Interviewer: What surface of the target does the binder cover?

Designer: A mostly helical face of an archaeal HTH luxR-type domain-containing protein, along with a short loop between helices. It mixes charged side chains with exposed hydrophobic ones. The binder is an antibody Fv.

Interviewer: The target sequence is: MALTDRERQILRLHADGLSDYKIARKLKMETPNVTRSRNNALKKLRCAKADLEFANSLTIHGSRKQ

The starting heavy chain (HC) and light chain (LC) are: VH: EVQLVESGGGLVQPGGSLKLSCAASGFTFSSNFMHWVRQASGKGLEWVGRIKTKRVNYATAYAASMRGRLTISRDDSKNTAFLQMNSLKSDDTAMYYCVIQPIIDGNQWGQGTLVTVSS VL: DIVMTQSPLSLSVTPGEPASISCRSSQSSPYPDAPYYLEWYLQKPGQSPQPLIYLLSNRASGVPDRFSGSGSGTDFTLKIIRVEAEDAGTYYCMQSHEEPRTFGQGTRLEIK

Co-folded model of the target and the binder:
């Protein structure tokens, strides 16, 4: 599940320190919709991180290194 | 893996100065705000201040109790944040932590460095 | 400054039983319809605080689903549905809604 363009936009503003209220005003959205979109985006990121950690715990060939 | 390692603590007399460092690794340091939080022995946690990123002009903010006595800075090329403390008082004695706030996983804390101000 | 008040300050729980820790803020959110930016931390003896919950109800990575955060208005709760020995330590709430960020005074959880 990839981040949508709106989700990326919201996460960038969140990372810049804006509250959901101020993000909503800036993007002309309702605050609850910003919150929902941000939480969905965070869930997608947590799932992606967990998948990468799972993949990193696997090794295809410990005896084939070099 | 995220690592934050504070250093520069020690024993200092009232009126003295210290500069604390926070060395970071395992993440993109330059994309994260850096906060300082302190904890006096047997007491609660107190936010000291923070510095934002280059994208937002390295903006700083400080707790009122420390205003005028602190400067927070960072060197993104060295993955290091700094806390300059001046005119230290005995009630500044505490463990000092650097803290980041990533987009996910909640805030990550270093191990702390102890500052003791004793007269 | 927003004052965060935790209760109880101390509790002792039998393994496998639930625990609940309350955190109350001195002010409600100044932003309409915005969630309160509340976080929960666990500090084990000799360690720095570790994140449990951020943005009111989001579990930090590696935190078991037996931990949950909730709340509204000025009243917030951390719940542990089945306490385990590794859960012992001091729990702090923190608001990041306004600067200065402020912490509750802590709740010591002991395991019987």
């Amino acid at each position: 599940m990839a981040l949508t363009d709106r989700e990326r936009q919201i996460l960038r503003l969140h990372a810049d320190g804006l509250s959901d209220y101020k993000i909503a005003r800036k993007l002309k959205m309702e605050t609850p919709n910003v919150t929902r979109s941000r939480n969905n985006a965070l869930k997608k990121l947590r799932c992606a991180k967990a998948d990468l950690e799972f993949a990193n715990s696997l090794t295809i060939h410990g005896s084939r290194k070099q | 893996e995220v690592q934050l390692v504070e250093s520069g603590g020690g024993l200092v007399q009232p009126g003295g100065s210290l500069k604390l460092s926070c060395a970071a690794s395992g993440f993109t340091f330059s994309s994260n705000f850096m906060h300082w939080v302190r904890q006096a022995s047997g007491k609660g946690l107190e936010w000291v201040g923070r510095i934002k990123t280059k994208r937002v002009n390295y903006a700083t903010a400080y707790a009122a109790s420390m205003r005028g006595r602190l400067t927070i800075s960072r060197d993104d090329s060295k993955n290091t944040a700094f806390l300059q403390m001046n005119s230290l008082k005995s009630d500044d004695t505490a463990m000092y932590y650097c803290v980041i706030q990533p987009i996910i996983d909640g805030n990550q804390w270093g191990q702390g460095t102890l500052v003791t101000v004793s007269s | 400054d927003i004052v965060m008040t935790q209760s109880p300050l101390s509790l002792s729980v039998t393994p496998g039983e639930p625990a609940s820790i309350s955190c109350r803020s001195s002010q409600s959110s100044p932003y309409p319809d915005a969630p309160y930016y509340l976080e929960w931390y666990l500090q084990k003896p000799g360690q720095s605080p570790q994140p449990l919950i951020y943005l009111l109800s989001n579990r930090a990575s590696g935190v078991p689903d037996r931990f949950s955060g909730s709340g509204s208005g000025t009243d917030f709760t951390l719940k542990i549905i089945r306490v385990e020995a590794e859960d012992a330590g001091t729990y702090y709430c923190m608001q990041s809604h306004e600067e200065p960020r402020t912490f509750g005074q802590g709740t010591r959880l002991e395991i019987k």

How should we read the comparisons?

Designer: All structures and outcomes here are computed, with designs judged at their predicted interface, and nothing is measured. Each step is compared with the current lead, the best design so far. Numbering is sequential along each chain. Binder residues are marked HC or LC, and unmarked residues are the target's.

Interviewer: We begin with V to N at HC position 56 and Y to E at LC position 31. What happens?

Designer: The valine rests against D16 and the tyrosine against Y21. The pair ranks higher and becomes the current lead. LC E31 keeps the Y21 contact and adds a hydrogen bond to S19, while HC N56 has no lasting contact at this stage. The new bond may explain the gain, but neither substitution is isolated.

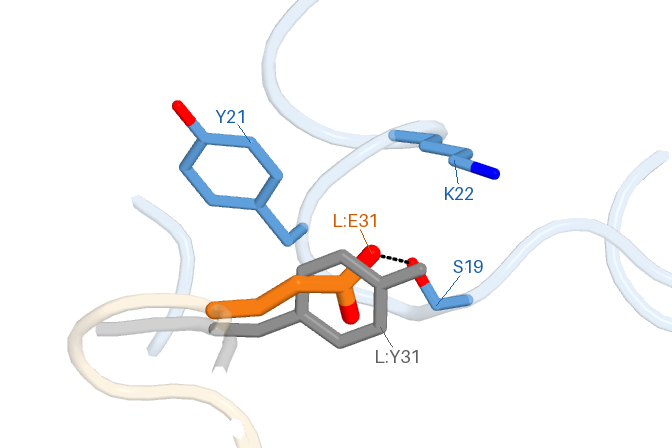
Y to E at LC position 31 beside S19, Y21 and K22, with the old side chain gray, the new one orange and target residues blue. Dashes in these pictures mark polar contacts in a single prediction; only those that persist from model to model count as bonds in the text.

Interviewer: What about D to N at HC position 105, with E to L at LC position 31?

Designer: The aspartate forms a salt bridge with K49, and the glutamate has that S19 bond. The result is a predicted loss. The replacements still touch K49 and Y21, but both polar links disappear. LC D33 picks up S19, apparently without making up the difference.

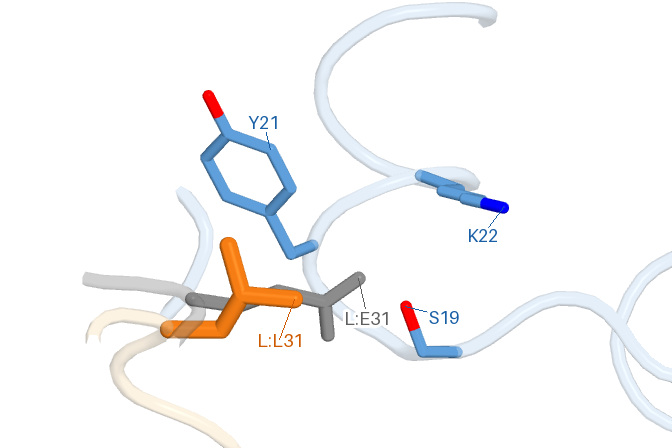
E to L at LC position 31, with S19, Y21 and K22.

Interviewer: And I to F at HC position 103, with A to N at LC position 34?

Designer: The isoleucine, in CDR-H3, sits against H14 and A15, and the alanine grazes Y21 and T31. This ranks lower. HC F103 trades H14 for L11, while LC N34 bonds to the backbone of D20 and Y21. The ring may fit this spot poorly, though either substitution could be responsible.

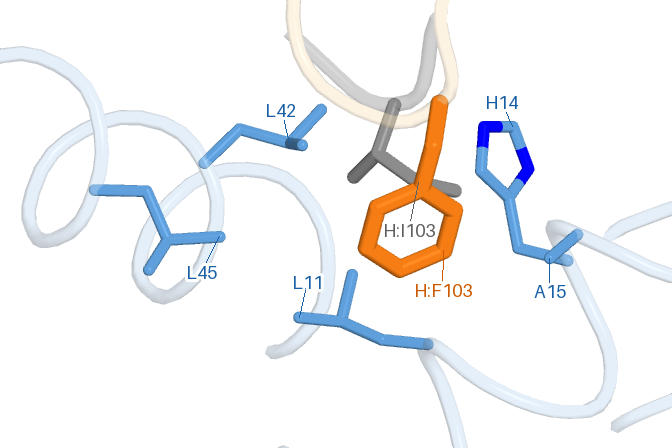
I to F at HC position 103, with L11, H14, A15, L42 and L45.

Interviewer: How do Y to N at LC position 37 and N to Q at LC position 58 fare?

Designer: The tyrosine touches S19 and bonds to the D20 backbone, and the asparagine bonds to N39. The ranking hardly moves, so the current lead stays. LC N37 loses its hold, while the longer LC Q58 reaches both N39 and R46. These effects may cancel, or both may be small.

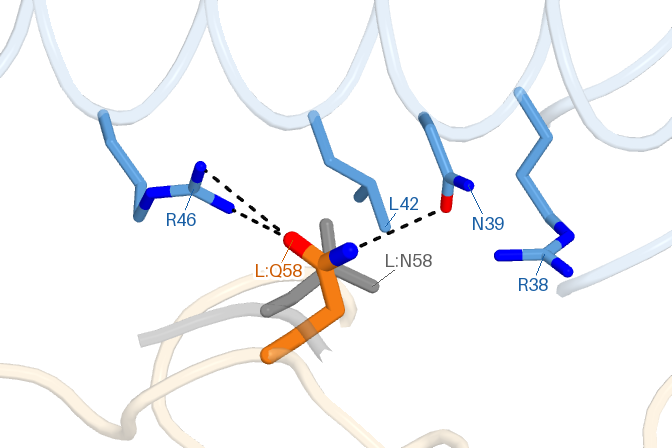
N to Q at LC position 58, with R38, N39, L42 and R46.

Interviewer: What does Y to E at LC position 54 do?

Designer: This framework tyrosine only brushes L42 in the current lead. The variant ranks about level and is set aside. The glutamate skims R46 without a salt bridge. HC I104 gains a backbone hydrogen bond to R46, but LC L55 and LC N58 lose contacts. A nearby opposite charge seems insufficient by itself.

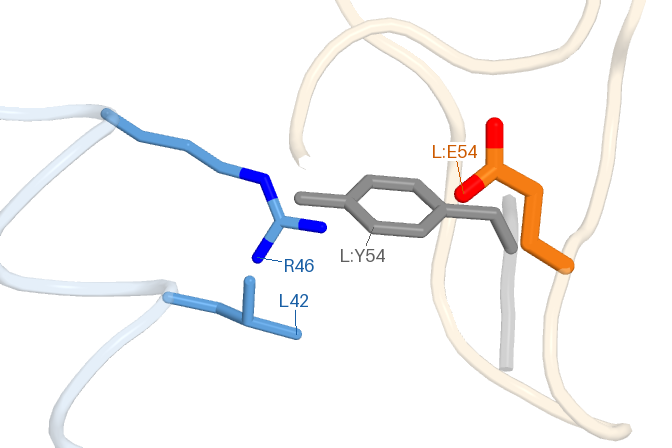
Y to E at LC position 54, with L42 and R46.

Interviewer: Take Y to R at LC position 36, with N to F at LC position 58.

Designer: The tyrosine has no stable contact, and the asparagine bonds to N39. Together the substitutions are predicted to boost binding, and both are carried forward. LC F58 lies against N39 and R46, and LC R36 meets T35, although close to the similarly charged R38. LC E31 also gains a salt bridge with K22. A broad ring plausibly suits this helix surface, but the credit belongs to the pair.

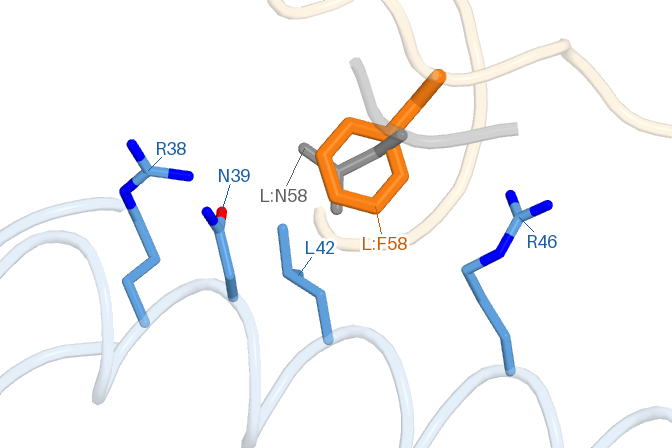
N to F at LC position 58, with R38, N39, L42 and R46.

Interviewer: What follows from I to T at HC position 103 and Y to L at LC position 37?

Designer: The isoleucine covers A15, and the tyrosine engages S19 and the D20 backbone. The predicted loss is large. The antibody cannot be placed reliably, so there are no new contacts to interpret. Changing a hydrophobic contact and a hydrogen bond together may remove too much support.

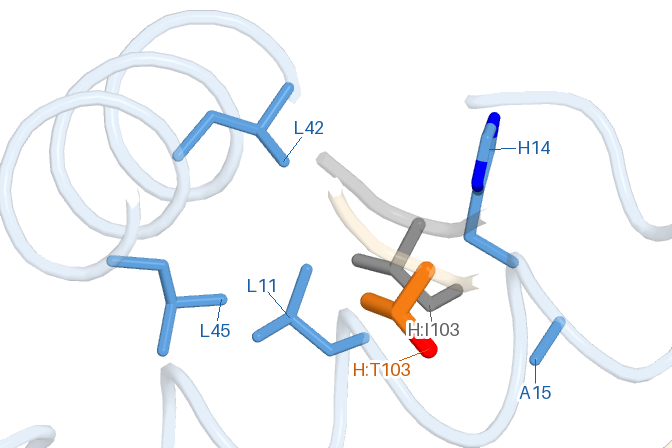
I to T at HC position 103, with L11, H14, A15, L42 and L45.

Interviewer: And P to V at LC position 30?

Designer: The proline makes no sustained contact with the target. The ranking is essentially unchanged, and the current lead stands. Valine makes none either, which probably explains the indifference.

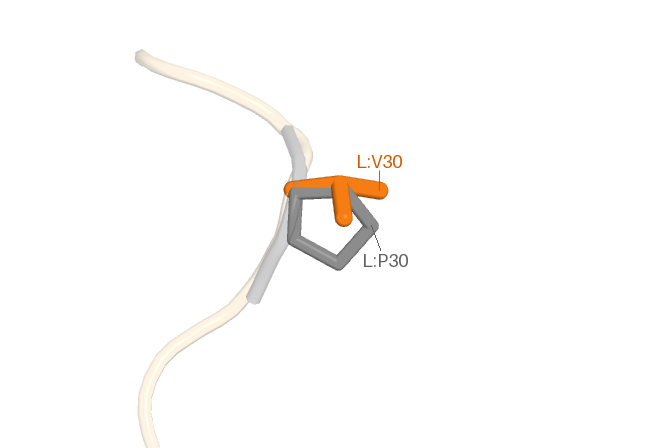
P to V at LC position 30, with no target residue close enough to draw.

Interviewer: What about R to N at LC position 36, with Y to T at LC position 37?

Designer: The arginine touches T35, and the tyrosine holds S19 and the D20 backbone. This comes out about even and is not kept. Neither replacement engages the target steadily, and LC D33 loses its bond to the Y21 backbone. Perhaps these contacts matter little, or relief from repulsion by R38 offsets their loss.

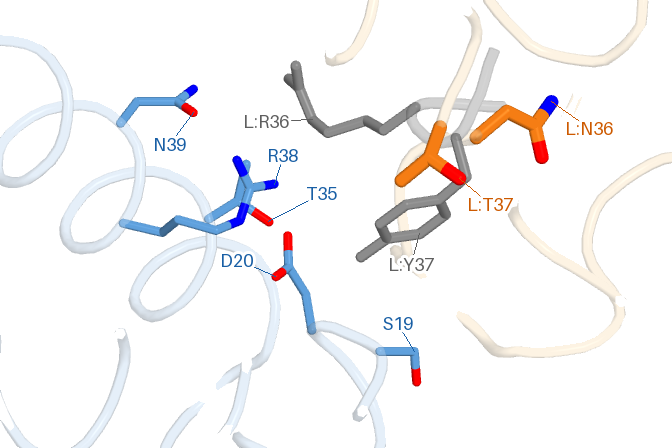
R to N at LC position 36 and Y to T at LC position 37, with S19, D20, T35, R38 and N39.

Interviewer: How does H to F at LC position 97 compare?

Designer: This CDR-L3 histidine has no consistent target partner. The substitution is predicted to diminish binding. Phenylalanine finds no partner either, and LC P32 loses touch with T31. An indirect effect on loop shape is possible, but the contacts don't settle it.

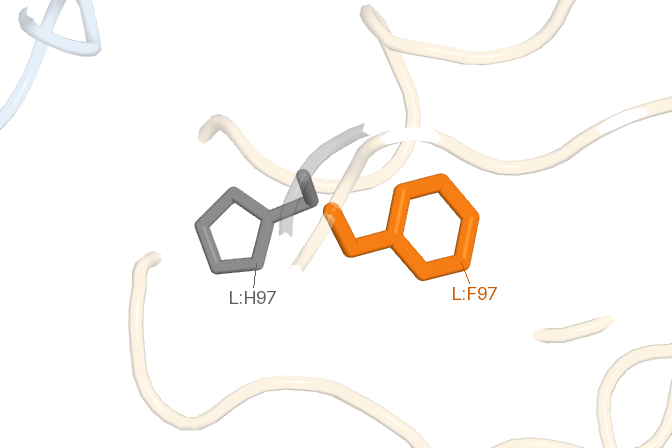
H to F at LC position 97, with no target residue close enough to draw.

Interviewer: Consider F to V at HC position 33, with R to K at LC position 36.

Designer: The phenylalanine lies over D16 and G17, and the arginine against T35. The variant ranks lower. HC V33 loses those contacts and LC K36 only grazes T35 and R38, although HC K52 gains a bond to the D16 backbone. Valine may be too short to replace the ring, but its effect isn't separated from the lysine's.

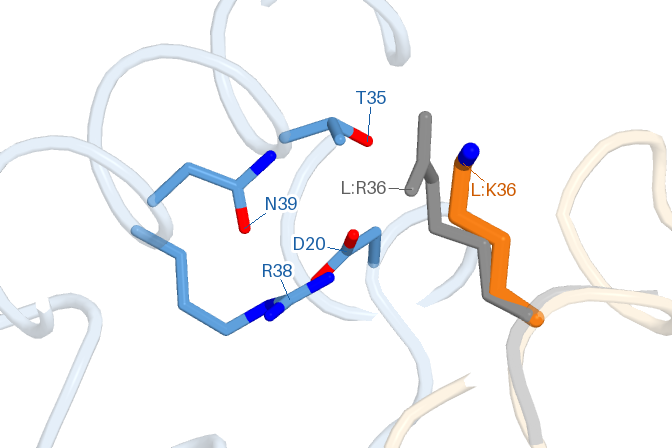
R to K at LC position 36, with D20, T35, R38 and N39.

Interviewer: What happens with R to L at HC position 55 and E to G at LC position 31?

Designer: The arginine touches R12 and pairs with D16. The glutamate pairs with K22 and also contacts S19 and Y21. This step ranks far lower, with no trustworthy arrangement of the complex. Removing salt bridges from both chains at once is a likely cause.

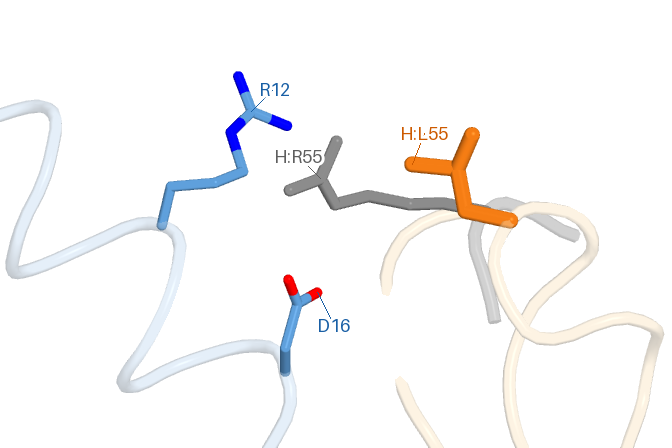
R to L at HC position 55, laid onto the earlier design's pose, with R12 and D16.

Interviewer: And F to Y at HC position 33, with R to Y at LC position 36?

Designer: Again, the ring covers D16 and G17 and the arginine meets T35. It's a predicted loss. HC Y33 stays on D16 and bonds to its backbone, and LC Y36 keeps T35, while HC R55 loses contact with R12. The cause is unclear, but an added hydrogen bond doesn't guarantee a higher rank.

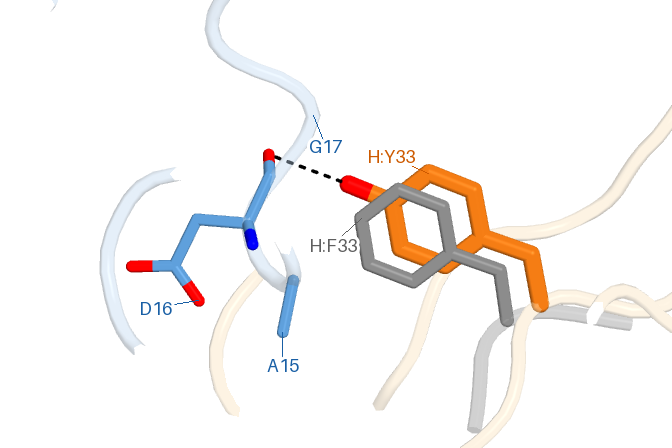
F to Y at HC position 33, with A15, D16 and G17.

Interviewer: What does P to R at HC position 102 do?

Designer: The proline sits in CDR-H3 without any steady hold on the target. The substitution brings a predicted gain and joins the current lead. Arginine has no steady contact either. HC D105 now presses against K49 in place of HC I104, and HC F33 loses G17. Removing proline's backbone constraint may let the loop settle differently.

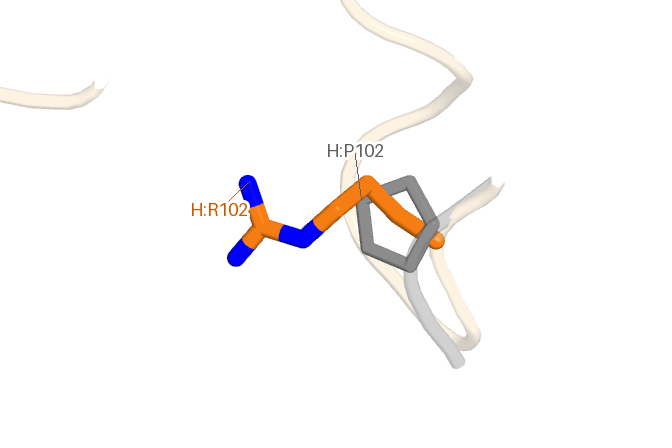
P to R at HC position 102, with no target residue close enough to draw.

Interviewer: How about R to Y at HC position 55?

Designer: The arginine bridges to D16 while lying against the positively charged R12. Tyrosine ranks lower. It touches D16 but cannot pair with its charge, and the R12 contact goes. Since this substitution stands alone, it suggests that arginine's interactions outweigh any repulsion from R12.

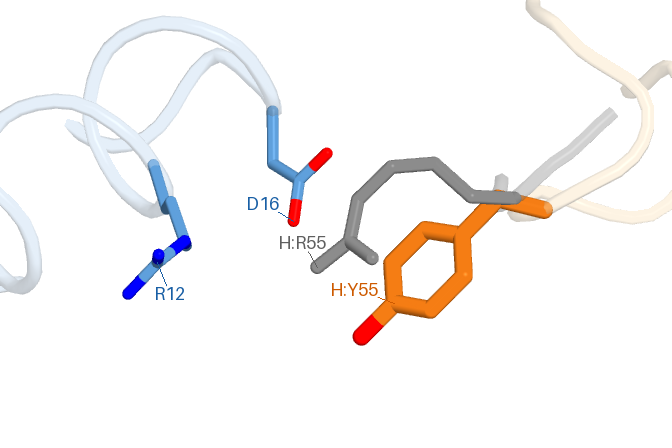
R to Y at HC position 55, with R12 and D16.

Interviewer: Take D to T at HC position 105, with L to F at LC position 55.

Designer: The aspartate forms the K49 salt bridge, and the leucine rests on H14 and R38. The pair is predicted to diminish binding sharply. HC T105 touches K49 without the charge pairing, LC F55 trades H14 for L42, and HC I103 loses A15. Both neutral replacements at HC position 105 accompany losses, which points to the charge, though neither comes alone.

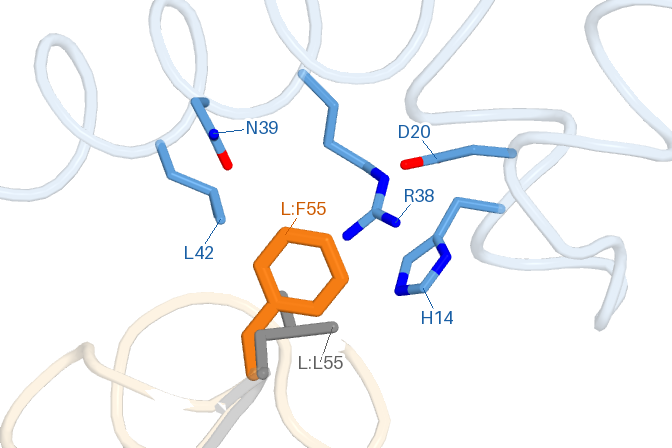
L to F at LC position 55, with H14, D20, R38, N39 and L42.

Interviewer: And I to G at HC position 104?

Designer: The isoleucine lies against L45 and R46. Glycine gives a predicted loss. It only skims L42 and R46, and both HC D105 and LC F58 lose some packing. This hydrophobic stretch of helix probably needs a side chain to cover it, and glycine may also loosen the loop.

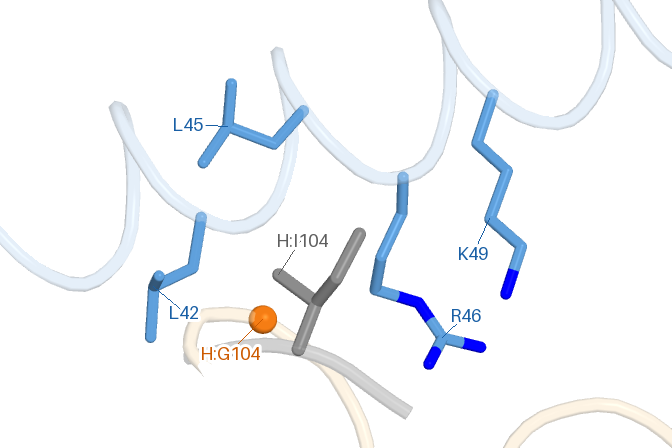
I to G at HC position 104, with L42, L45, R46 and K49.

Interviewer: What about P to D at LC position 32, with R to E at LC position 36?

Designer: The proline contacts Y21 and T31, and the arginine touches T35 near R38. This ranks lower. LC D32 scarcely reaches Y21, LC E36 keeps T35, and LC D33 and HC N56 lose hydrogen bonds to the D20 backbone and D16, respectively. Lost proline packing or extra charge in an already acidic loop could be responsible.

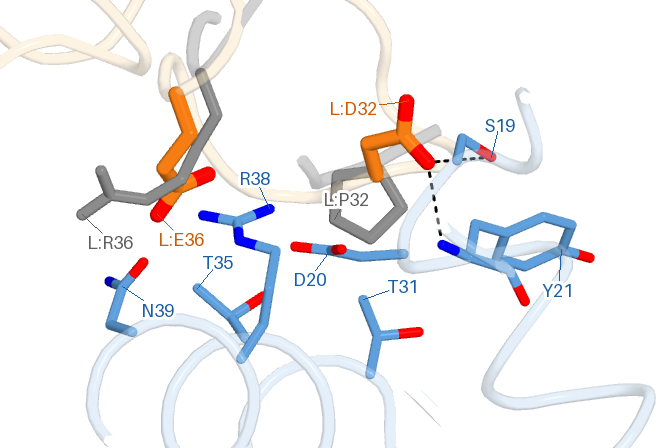
P to D at LC position 32 and R to E at LC position 36, with target residues including D20, Y21, T31, T35 and R38.

Interviewer: Which design ranks highest overall?

Designer: The one combining V to N at HC position 56, P to R at HC position 102, Y to E at LC position 31, Y to R at LC position 36 and N to F at LC position 58. It ranks far higher than the start, and its interface is predicted with confidence.

Its sequences are: VH: EVQLVESGGGLVQPGGSLKLSCAASGFTFSSNFMHWVRQASGKGLEWVGRIKTKRNNYATAYAASMRGRLTISRDDSKNTAFLQMNSLKSDDTAMYYCVIQRIIDGNQWGQGTLVTVSS VL: DIVMTQSPLSLSVTPGEPASISCRSSQSSPEPDAPRYLEWYLQKPGQSPQPLIYLLSFRASGVPDRFSGSGSGTDFTLKIIRVEAEDAGTYYCMQSHEEPRTFGQGTRLEIK

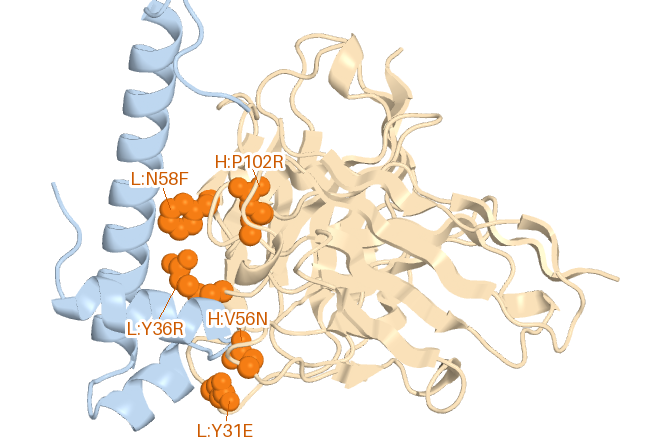
The whole final complex, with the target pale blue, the binder pale orange and side chains that differ from the start as orange spheres.

Interviewer: So what does this target want from a binder?

Designer: The predictions favor complementary charges spread across the site: arginine at HC position 55 for D16, aspartate at HC position 105 for K49, and glutamate at LC position 31 for K22 and S19. They also favor hydrophobic cover, with HC I103 on A15, HC I104 on L45 and R46, HC F33 over D16, LC P32 on Y21, LC L55 on H14 and R38, and LC F58 across N39, L42 and R46. Of these, only HC R55 and HC I104 are tested individually.

Away from direct contact, they prefer arginine to proline at HC position 102 and histidine to phenylalanine at LC position 97. LC positions 30 and 54 tolerate the substitutions tried, while LC positions 36 and 37 give mixed results in pairs. The predictions argue against neutralizing the salt bridges, trimming the hydrophobic side chains, or assuming that a larger ring or another hydrogen bond will improve the fit.